# A nanobody against the enamine deaminase RidA

Target, enamine deaminase RidA from Actinomycetes: MTAREPIRTSDAPPPAGSYSQAIRHQGLVWLAGQTPRTSDGARLNDSSFEVQARQALQNTEAVAVAAGTSLQHAVSVTVYLRDPEDRTEFDDLWRDFVTVPYPARAIVQSDLPGFDIEISAVCAIPE

Starting nanobody binder, numbered sequentially along its chain: EVQLVESGGGVVQPGGSLRLSCVASRIDIRNYLMAWYRQTPGNQRDWLATITLSGSTGYADSVKGRFTVSRDNAKNTVYLQMNSLRPEDTALYYCRDLFYGYWGQGTLVTVSS

Folding the sequences together gives this model.
């Protein structure tokens, strides 16, 4: 294999542009941003924050698993929230996907086009 | 409403095997990631394994190579095959759907000589 390995899975939405769902490189997996779309492309923009967040987390986890890891091995997670008041609810929800030691995390307000959350992550490959 | 019911727990000697089942009702597991967790008294629930829609799997380091998660969508059931069991595997085992976050009631596994 080359030094960078693209990852693709049907368990998450296909890329909507010129990017990979993830790139595996040097013991890390760099996960593309995931929005609240189902794997078959349905957009959950009108759903509650909880439904949108869980879909984005599920998408991120699906790509991580396909790459040989999991959000349970995340080292860095960036969360974009349309409404910063959703951060407490997100923190409650995301514990279903992460474990101690928790990853480094940033939560940033962003004017997301029509959805409430996008998640990007870097995960370690367990040895 | 939505129910996840684990079964298959019991008492087994070290080195033994058990197969746990998690039967879901009022939720179609075909569309969701499913996971197994375990819990000892006084501790939080520890993640063990996740299985994706298409059947890809991921495992915690403590069980990798010994446990296998699988799914049978026609029976709306997720399985955890546990081999080479150790005393530290003694716990209450739960399945969970990762989208809605429902938990089952748990099934107890005791590994003792």
């Amino acid at each position: 294999m080359t030094a960078r390995e693209p990852i693709r899975t049907s368990d998450a939405p296909p890329p909507a542009g010129s990017y990979s769902q993830a790139i595996r490189h040097q013991g890390l997996v760099w996960l593309a941003g995931q929005t609240p779309r189902t794997s078959d492309g349905a957009r959950l923009n009108d759903s509650s924050f909880e439904v949108q967040a869980r879909q984005a987390l599920q998408n991120t986890e699906a790509v991580a698993v396909a790459a040989g890891t999991s959000l349970q091995h995340a080292v860095s997670v960036t969360v974009y929230l349309r409404d910063p008041e959703d951060r407490t609810e997100f923190d409650d929800l995301w514990r279903d996907f992460v474990t101690v030691p928790y990853p480094a995390r940033a939560i940033v307000q962003s004017d997301l086009p029509g959805f409430d959350i996008e998640i990007s992550a870097v995960c370690a490959i367990p040895e | 409403e939505v129910q996840l019911v684990e079964s298959g727990g019991g008492v087994v000697q070290p080195g033994g095997s058990l197969r746990l089942s998690c039967v879901a009702s009022r939720i179609d597991i075909r569309n969701y990631l499913m996971a197994w967790y375990r819990q000892t008294p006084g501790n939080q629930r520890d993640w063990l394994a996740t299985i994706t829609l298409s059947g890809s799997t991921g495992y915690a380091d403590s069980v990798k190579g010994r446990f296998t998660v699988s799914r049978d969508n026609a029976k709306n059931t997720v399985y955890l095959q546990m081999n080479s069991l150790r005393p530290e595997d003694t716990a209450l085992y739960y399945c969970r759907d990762l989208f809605y976050g429902y938990w089952g009631q748990g099934t107890l596994v005791t590994v003792s000589s």

All structures and binding outcomes here were computed predictions, not experimental measurements.

## Leu33Asn

The predicted grip of the Leu33Asn mutant on the target loosened, and the starting design remained the baseline for comparison. Leu33, in the binder's CDR1 loop, had packed against Gln58, Glu61 and Ala62 on a helical stretch of the target. The mutant could not be placed reliably, so what the smaller, polar asparagine did there was unknown.

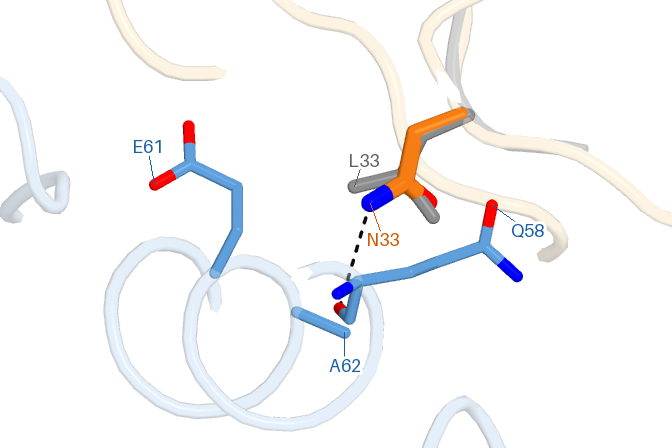
Leu33Asn, with the old side chain in gray, the new one in orange, and target Gln58, Glu61 and Ala62 in blue. The close-ups each come from a single predicted structure, whose polar contacts are dashed; the discussion ignores those that don't recur across predictions.

## Tyr100Trp

In this model, Tyr100Trp appeared to leave the binder better at binding the target. The CDR3 tyrosine had only grazed target Arg54, whereas tryptophan packed against target Val51. The larger indole ring probably reached a nonpolar surface that tyrosine had missed. Trp100 became part of the baseline.

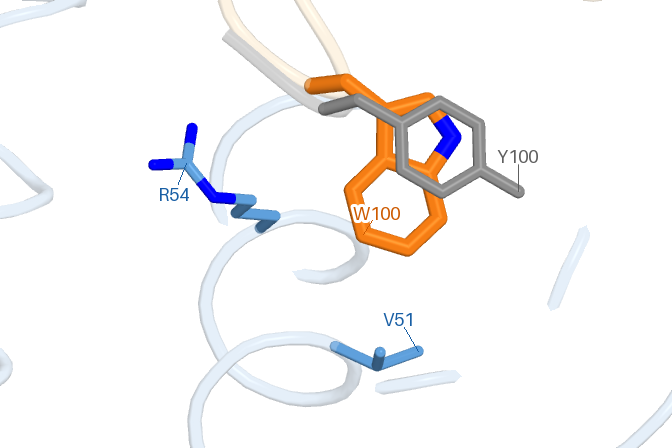
Tyr100Trp beside target Val51 and Arg54.

## Leu33Asn alongside Trp100

With Leu33Asn added to the new baseline, the binder was predicted to bind less tightly, and leucine was kept. Asn33 formed hydrogen bonds with target Gln58 but gave up leucine's packing on Glu61 and Ala62, while binder Thr52 gained contact with that alanine. In this setting, the new bonds apparently did not repay the lost packing and the cost of stripping water from an amide.

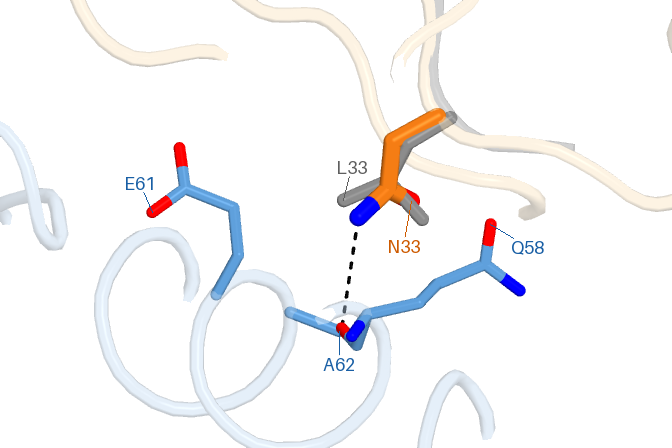
Leu33Asn with target Gln58, Glu61 and Ala62.

## Leu33Ile

Under Leu33Ile, computed affinity for the target held steady. Isoleucine covered the same target residues as leucine, Gln58, Glu61 and Ala62, and its backbone added a hydrogen bond to Gln58. The site seemed to tolerate different branching in a hydrocarbon of the same size. The baseline retained Leu33.

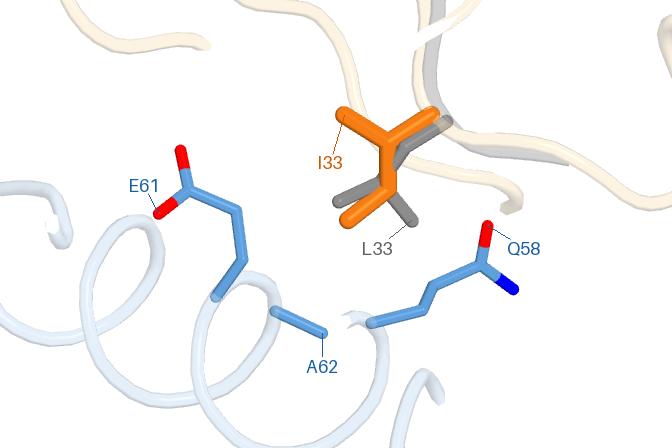
Leu33Ile with target Gln58, Glu61 and Ala62.

## Tyr32Phe

The Tyr32Phe mutant's affinity was estimated to be close to that of the baseline. Either ring at this CDR1 position made only glancing contact with target Gln58, suggesting that the tyrosine hydroxyl contributed little to recognition. The mutation was not carried forward.

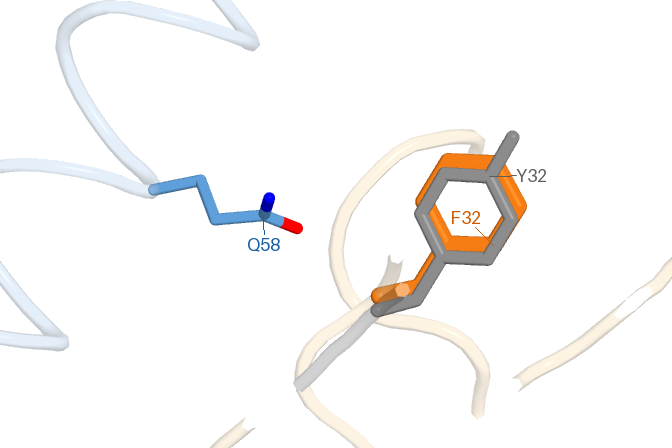
Tyr32Phe beside target Gln58.

## Leu98Met/Gly101Asp

The modelled grip of the Leu98Met/Gly101Asp mutant loosened, and both CDR3 mutations were dropped. Leu98 had rested against target Phe97, but methionine scarcely reached that ring or its neighbor Asp96. Gly101, formerly just brushing target Arg54, became a carboxylate pressed against the likewise negative target Asp96. Lost packing, charge repulsion or both could have outweighed a new hydrogen bond from the backbone of binder Leu53 to target Asp11.

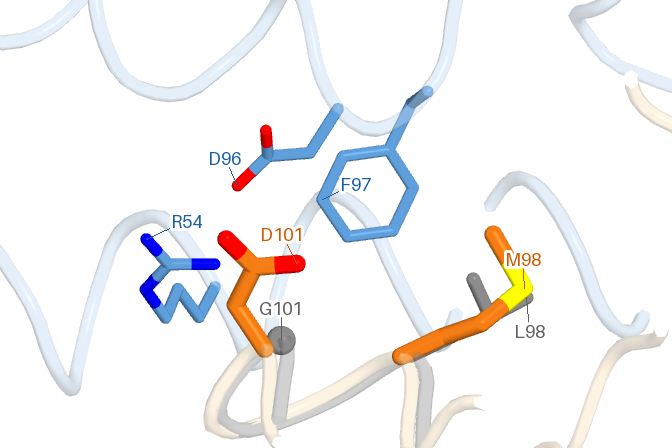
Leu98Met/Gly101Asp with target Arg54, Asp96 and Phe97.

## Thr52Leu

In this model, Thr52Leu appeared to leave the binder worse at binding the target. Thr52, in CDR2, had hydrogen-bonded to Asp11 in a target loop and packed against it and target Val65. Leucine preserved the packing and extended it to target Ala62, but the hydrogen bond disappeared and the binder shifted on the target. A small hydroxyl-bearing residue seemed better suited to this spot, and Thr52 stayed.

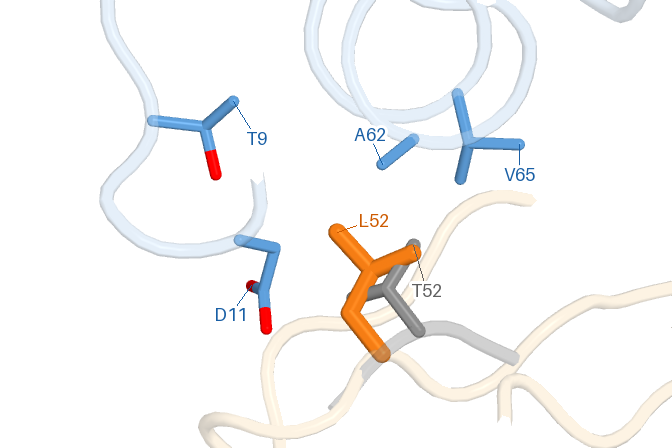
Thr52Leu among target Thr9, Asp11, Ala62 and Val65.

## Ser56Gly/Gly58Glu

With Ser56Gly/Gly58Glu, the binder was predicted to bind far less tightly, and the pair was discarded. In CDR2, Ser56 had skimmed target Asp11, Val65 and Ala66, and Gly58 had lightly met the same valine. Such slight contacts did not explain so large a loss, and the mutant had no dependable bound arrangement. Adding one glycine and removing another may have altered the loop's preferred shape.

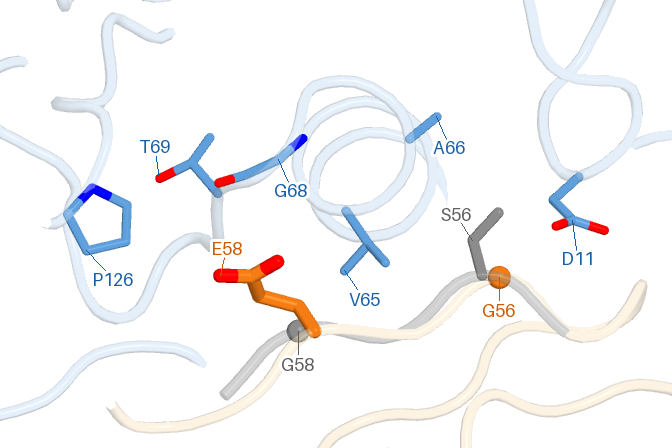
Ser56Gly/Gly58Glu with target residues including Asp11, Val65 and Ala66.

## Leu53Pro/Ser56Phe

Under Leu53Pro/Ser56Phe, predicted affinity went up. Two CDR2 positions that had hardly engaged the target now packed against it, Pro53 on target Asp11 and Phe56 on target Val65 and Ala66. The backbone of binder Trp100 also gained a hydrogen bond to target Arg54. Proline may have stiffened the loop while phenylalanine covered a nonpolar patch, but this mutant could not separate their effects. Both entered the baseline.

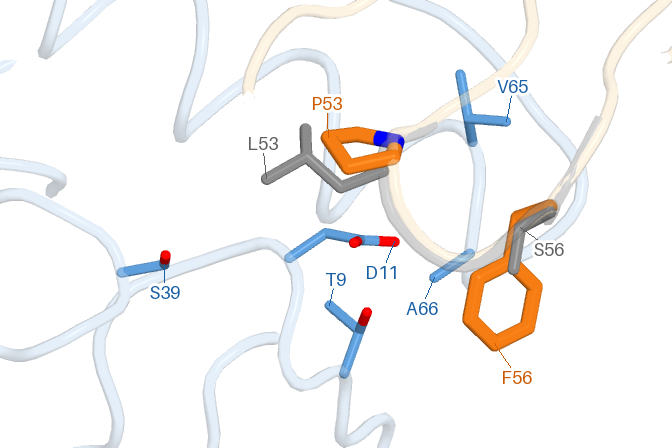
Leu53Pro/Ser56Phe with target Thr9, Asp11, Ser39, Val65 and Ala66.

## Phe99Leu

The Phe99Leu mutant's affinity was estimated to be lower than that of the baseline. Phe99, in CDR3, had lain across the target's helical Arg54, Gln55 and Gln58. Leucine reached only the first two, and the backbones of binder residues 99 and 100 lost their hydrogen bonds to target Arg54. The broad ring, which was retained, probably helped seat the loop as well as covering surface.

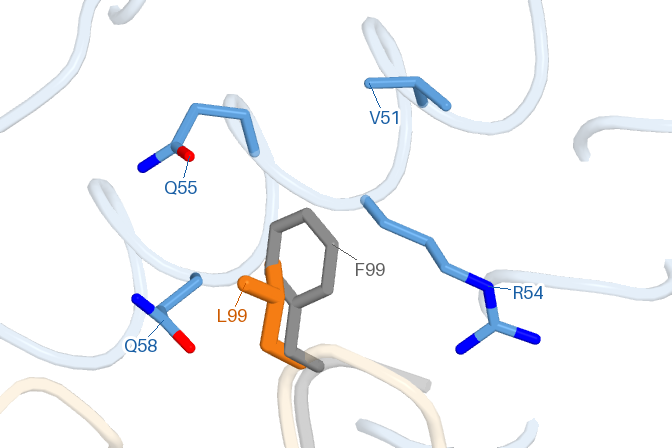
Phe99Leu with target Val51, Arg54, Gln55 and Gln58.

## Pro53Thr/Ser54Gly

The computed grip of the Pro53Thr/Ser54Gly mutant loosened greatly, leaving the baseline unchanged. Thr53 replaced proline's packing on target Asp11 with a hydrogen bond, while Gly54 kept the backbone bond to that aspartate but lacked the one from serine's hydroxyl. Farther away, binder Leu98 left target Phe97, and binder Trp100 lost its bond to target Arg54. A more flexible CDR2 was a plausible cause, though neither mutation was tested alone.

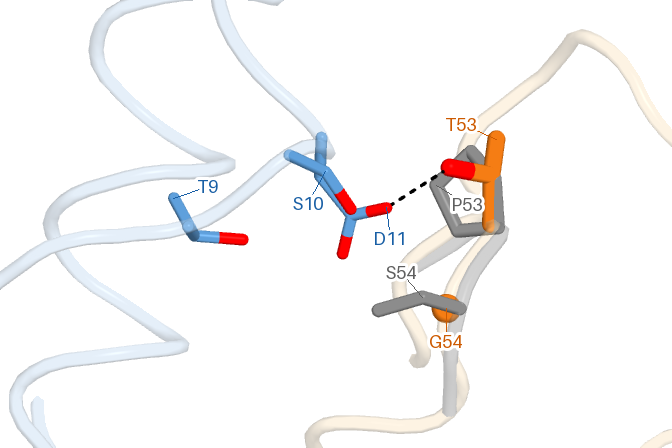
Pro53Thr/Ser54Gly beside target Thr9, Ser10 and Asp11.

## Tyr32Met/Phe99Arg

In this model, Tyr32Met/Phe99Arg appeared to make the binder worse at binding, and neither mutation was kept. Met32 made no stable contact where tyrosine had grazed target Gln58. Arg99 hydrogen-bonded to target Gln55 and Gln58, but packed only against the latter. Binder residues 99 and 100 lost their backbone bonds to target Arg54, whose positive charge now lay near binder Arg96. The larger contact changes were at position 99, although a cost from Met32 could not be excluded.

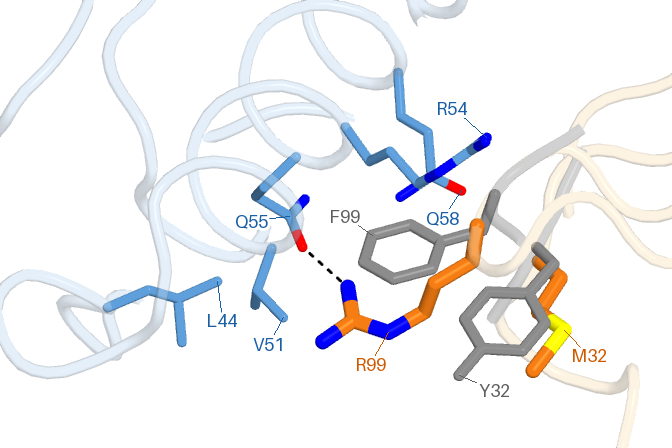
Tyr32Met/Phe99Arg with target Leu44, Val51, Arg54, Gln55 and Gln58.

## Phe56Ala

With Phe56Ala, the binder was predicted to bind about as tightly as before. Alanine made only faint contact with target Val65 and Ala66, so the ring's packing there seemed dispensable. This pointed toward Pro53 as a source of the earlier joint gain, without proving it, since alanine was not the original serine. Phe56 remained in the baseline.

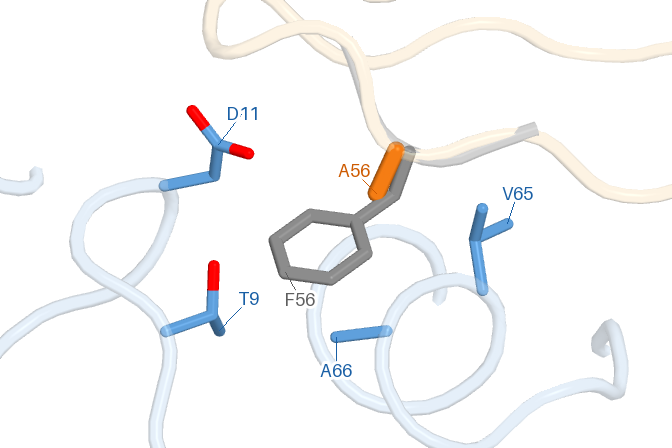
Phe56Ala with target Thr9, Asp11, Val65 and Ala66.

## Phe56Ser/Phe99Arg

Under Phe56Ser/Phe99Arg, modelled affinity went down, and the pair was set aside. Ser56 merely brushed target Val65 and Ala66. Arg99 packed and hydrogen-bonded with target Gln55 and Gln58, but target Arg54 again lost its bonds to the CDR3 backbone and lay close to binder Arg96. Because the ring at position 56 had seemed dispensable, replacing Phe99 was the likelier cause.

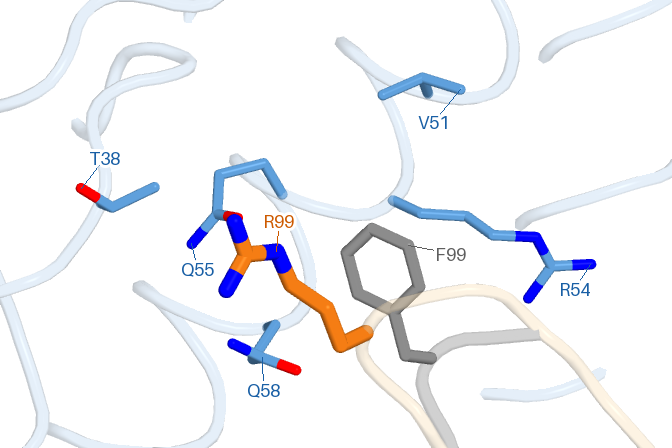
Phe99Arg with target Thr38, Val51, Arg54, Gln55 and Gln58.

## Phe99Ser

The Phe99Ser mutant's affinity was estimated to fall below that of the baseline. Serine offered a hydrogen bond to target Gln58 but none of the ring's packing, and the backbone bonds from binder residues 99 and 100 to target Arg54 vanished. Although polar, this target surface apparently favored a flat ring lying along the carbon portions of its side chains. Phe99 was kept.

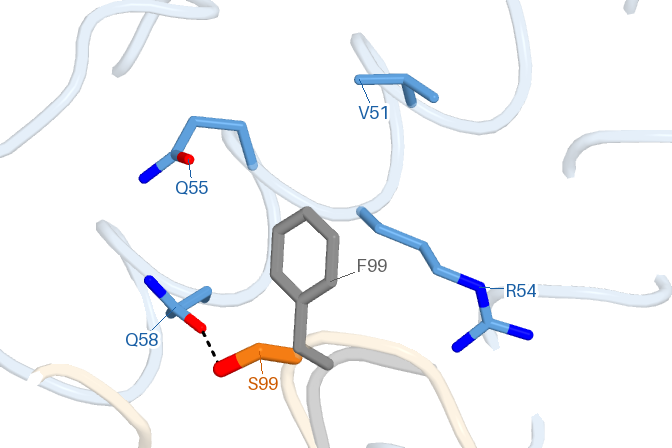
Phe99Ser with target Val51, Arg54, Gln55 and Gln58.

## Leu33Gln/Phe56Ser

The predicted grip of the Leu33Gln/Phe56Ser mutant loosened sharply, and the baseline stood. Gln33 still packed against target Glu61 and Ala62, but exchanged packing on Gln58 for a hydrogen bond to its backbone. Ser56 rested on target Val65 but no longer on Ala66, and binder Leu98 lost its packing on target Phe97. These modest changes did not readily explain the size of the loss, nor could it be assigned to either mutation.

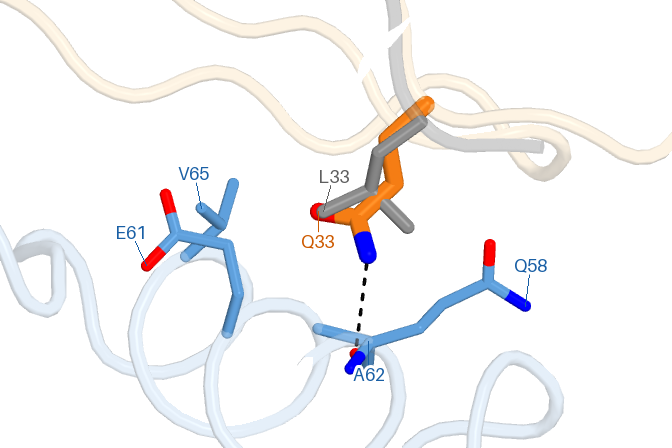
Leu33Gln with target Gln58, Glu61, Ala62 and Val65.

## Pro53Glu

In this model, Pro53Glu appeared to leave the binder poorer at binding the target. Proline had packed against target Asp11, whereas glutamate brought a second negative charge close to it. Repulsion was a likely explanation, perhaps compounded by greater backbone freedom. Pro53 stayed.

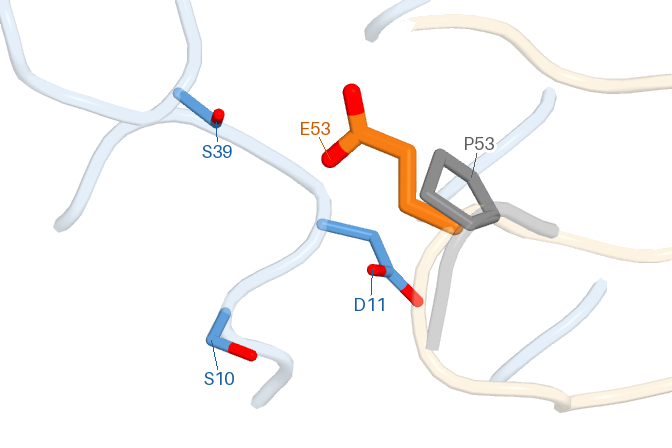
Pro53Glu beside target Ser10, Asp11 and Ser39.

## Leu33Asn alongside Pro53, Phe56 and Trp100

With Leu33Asn in this background, the binder was predicted to bind more tightly, and the mutant became the baseline. Asn33 gave up packing on target Glu61 and Ala62 and concentrated on Gln58, with packing and hydrogen bonds that involved the side chains and backbones of both residues. Binder Thr50 gained a hydrogen bond to target Glu61, binder Thr52 reached target Ala62, and binder Phe56 reached target Thr9, although binder Leu98 left target Phe97.

The same mutation had twice lowered predicted affinity before Leu53Pro/Ser56Phe was present. The altered CDR2 may have allowed a fuller polar network, in which neighboring residues took over both contacts that asparagine surrendered.

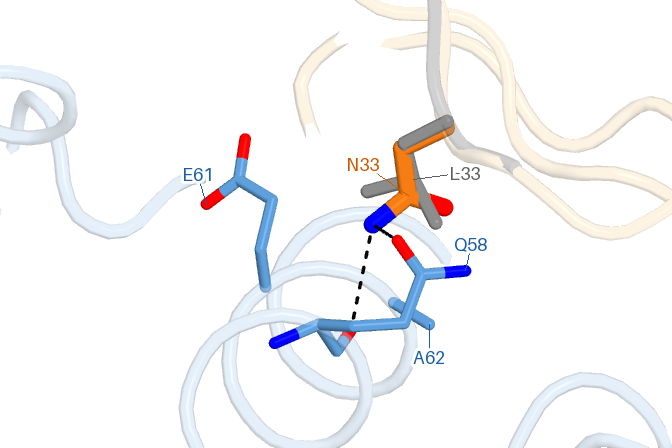
Leu33Asn beside target Gln58, Glu61 and Ala62.

## Thr50Ala

Under Thr50Ala, computed affinity went down steeply. Alanine at this CDR2 position still packed against target Val65 but could not hydrogen-bond to Glu61. Binder Asn33 also lost part of its hydrogen bonding to target Gln58, and binder Phe56 left target Val65. New packing by binder Asn33, Trp47 and Asp61, on target Glu61, His73 and Glu127 respectively, did not compensate. The threonine hydroxyl probably supported the surrounding network, and Thr50 was retained.

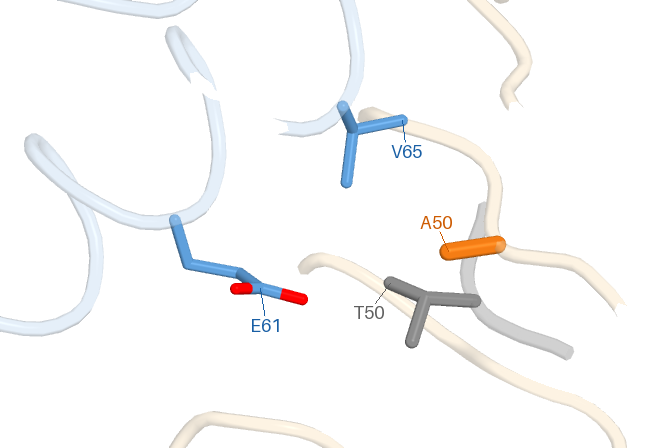
Thr50Ala with target Glu61 and Val65.

## The final design

The best design carried Leu33Asn/Leu53Pro/Ser56Phe/Tyr100Trp. It was predicted to bind far better than the starting nanobody, through an interface modelled with confidence.

Final sequence: EVQLVESGGGVVQPGGSLRLSCVASRIDIRNYNMAWYRQTPGNQRDWLATITPSGFTGYADSVKGRFTVSRDNAKNTVYLQMNSLRPEDTALYYCRDLFWGYWGQGTLVTVSS

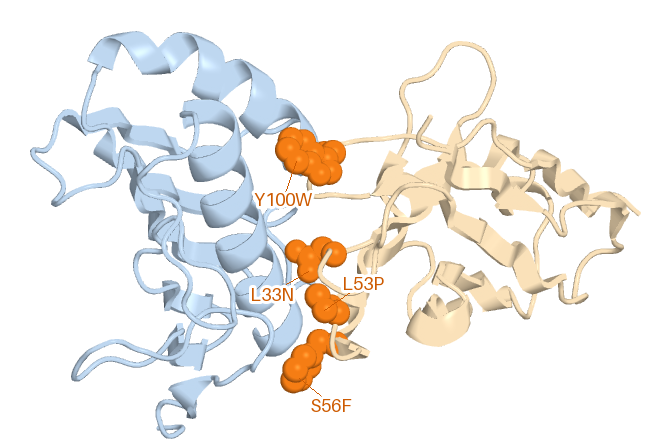
The whole final complex, with the target in pale blue, the binder in pale orange and the side chains that differ from the start as orange spheres.

## What the predictions favored

Along the target's helical surface from Val51 to Gln58, the predictions favored large aromatic residues in the binder's CDR3. Phe99 outperformed leucine and serine, and Trp100 outperformed tyrosine. In the final complex, both packed against target Arg54 and bonded to it through their backbones. Binder Arg96 formed a salt bridge with target Asp96, and framework Trp47 lay against target Ser70 and Gln72, though neither binder position was varied.

Around target Asp11, the preferred binder residues were the small hydrogen-bond donors Thr52 and Ser54, flanking a rigid Pro53. Target Gln58 and Glu61 were best served by binder Asn33 and Thr50, but asparagine helped only once Pro53 and Phe56 were present. Before that, leucine or isoleucine suited position 33 better. Binder position 32 tolerated phenylalanine, and position 56 tolerated alanine while Leu33 was in place.

The predictions argued against placing acidic side chains beside target Asp11 and, less certainly, Asp96. They also disfavored removing the hydroxyls at binder positions 50 and 52, or trading the Phe99 ring for polar contacts.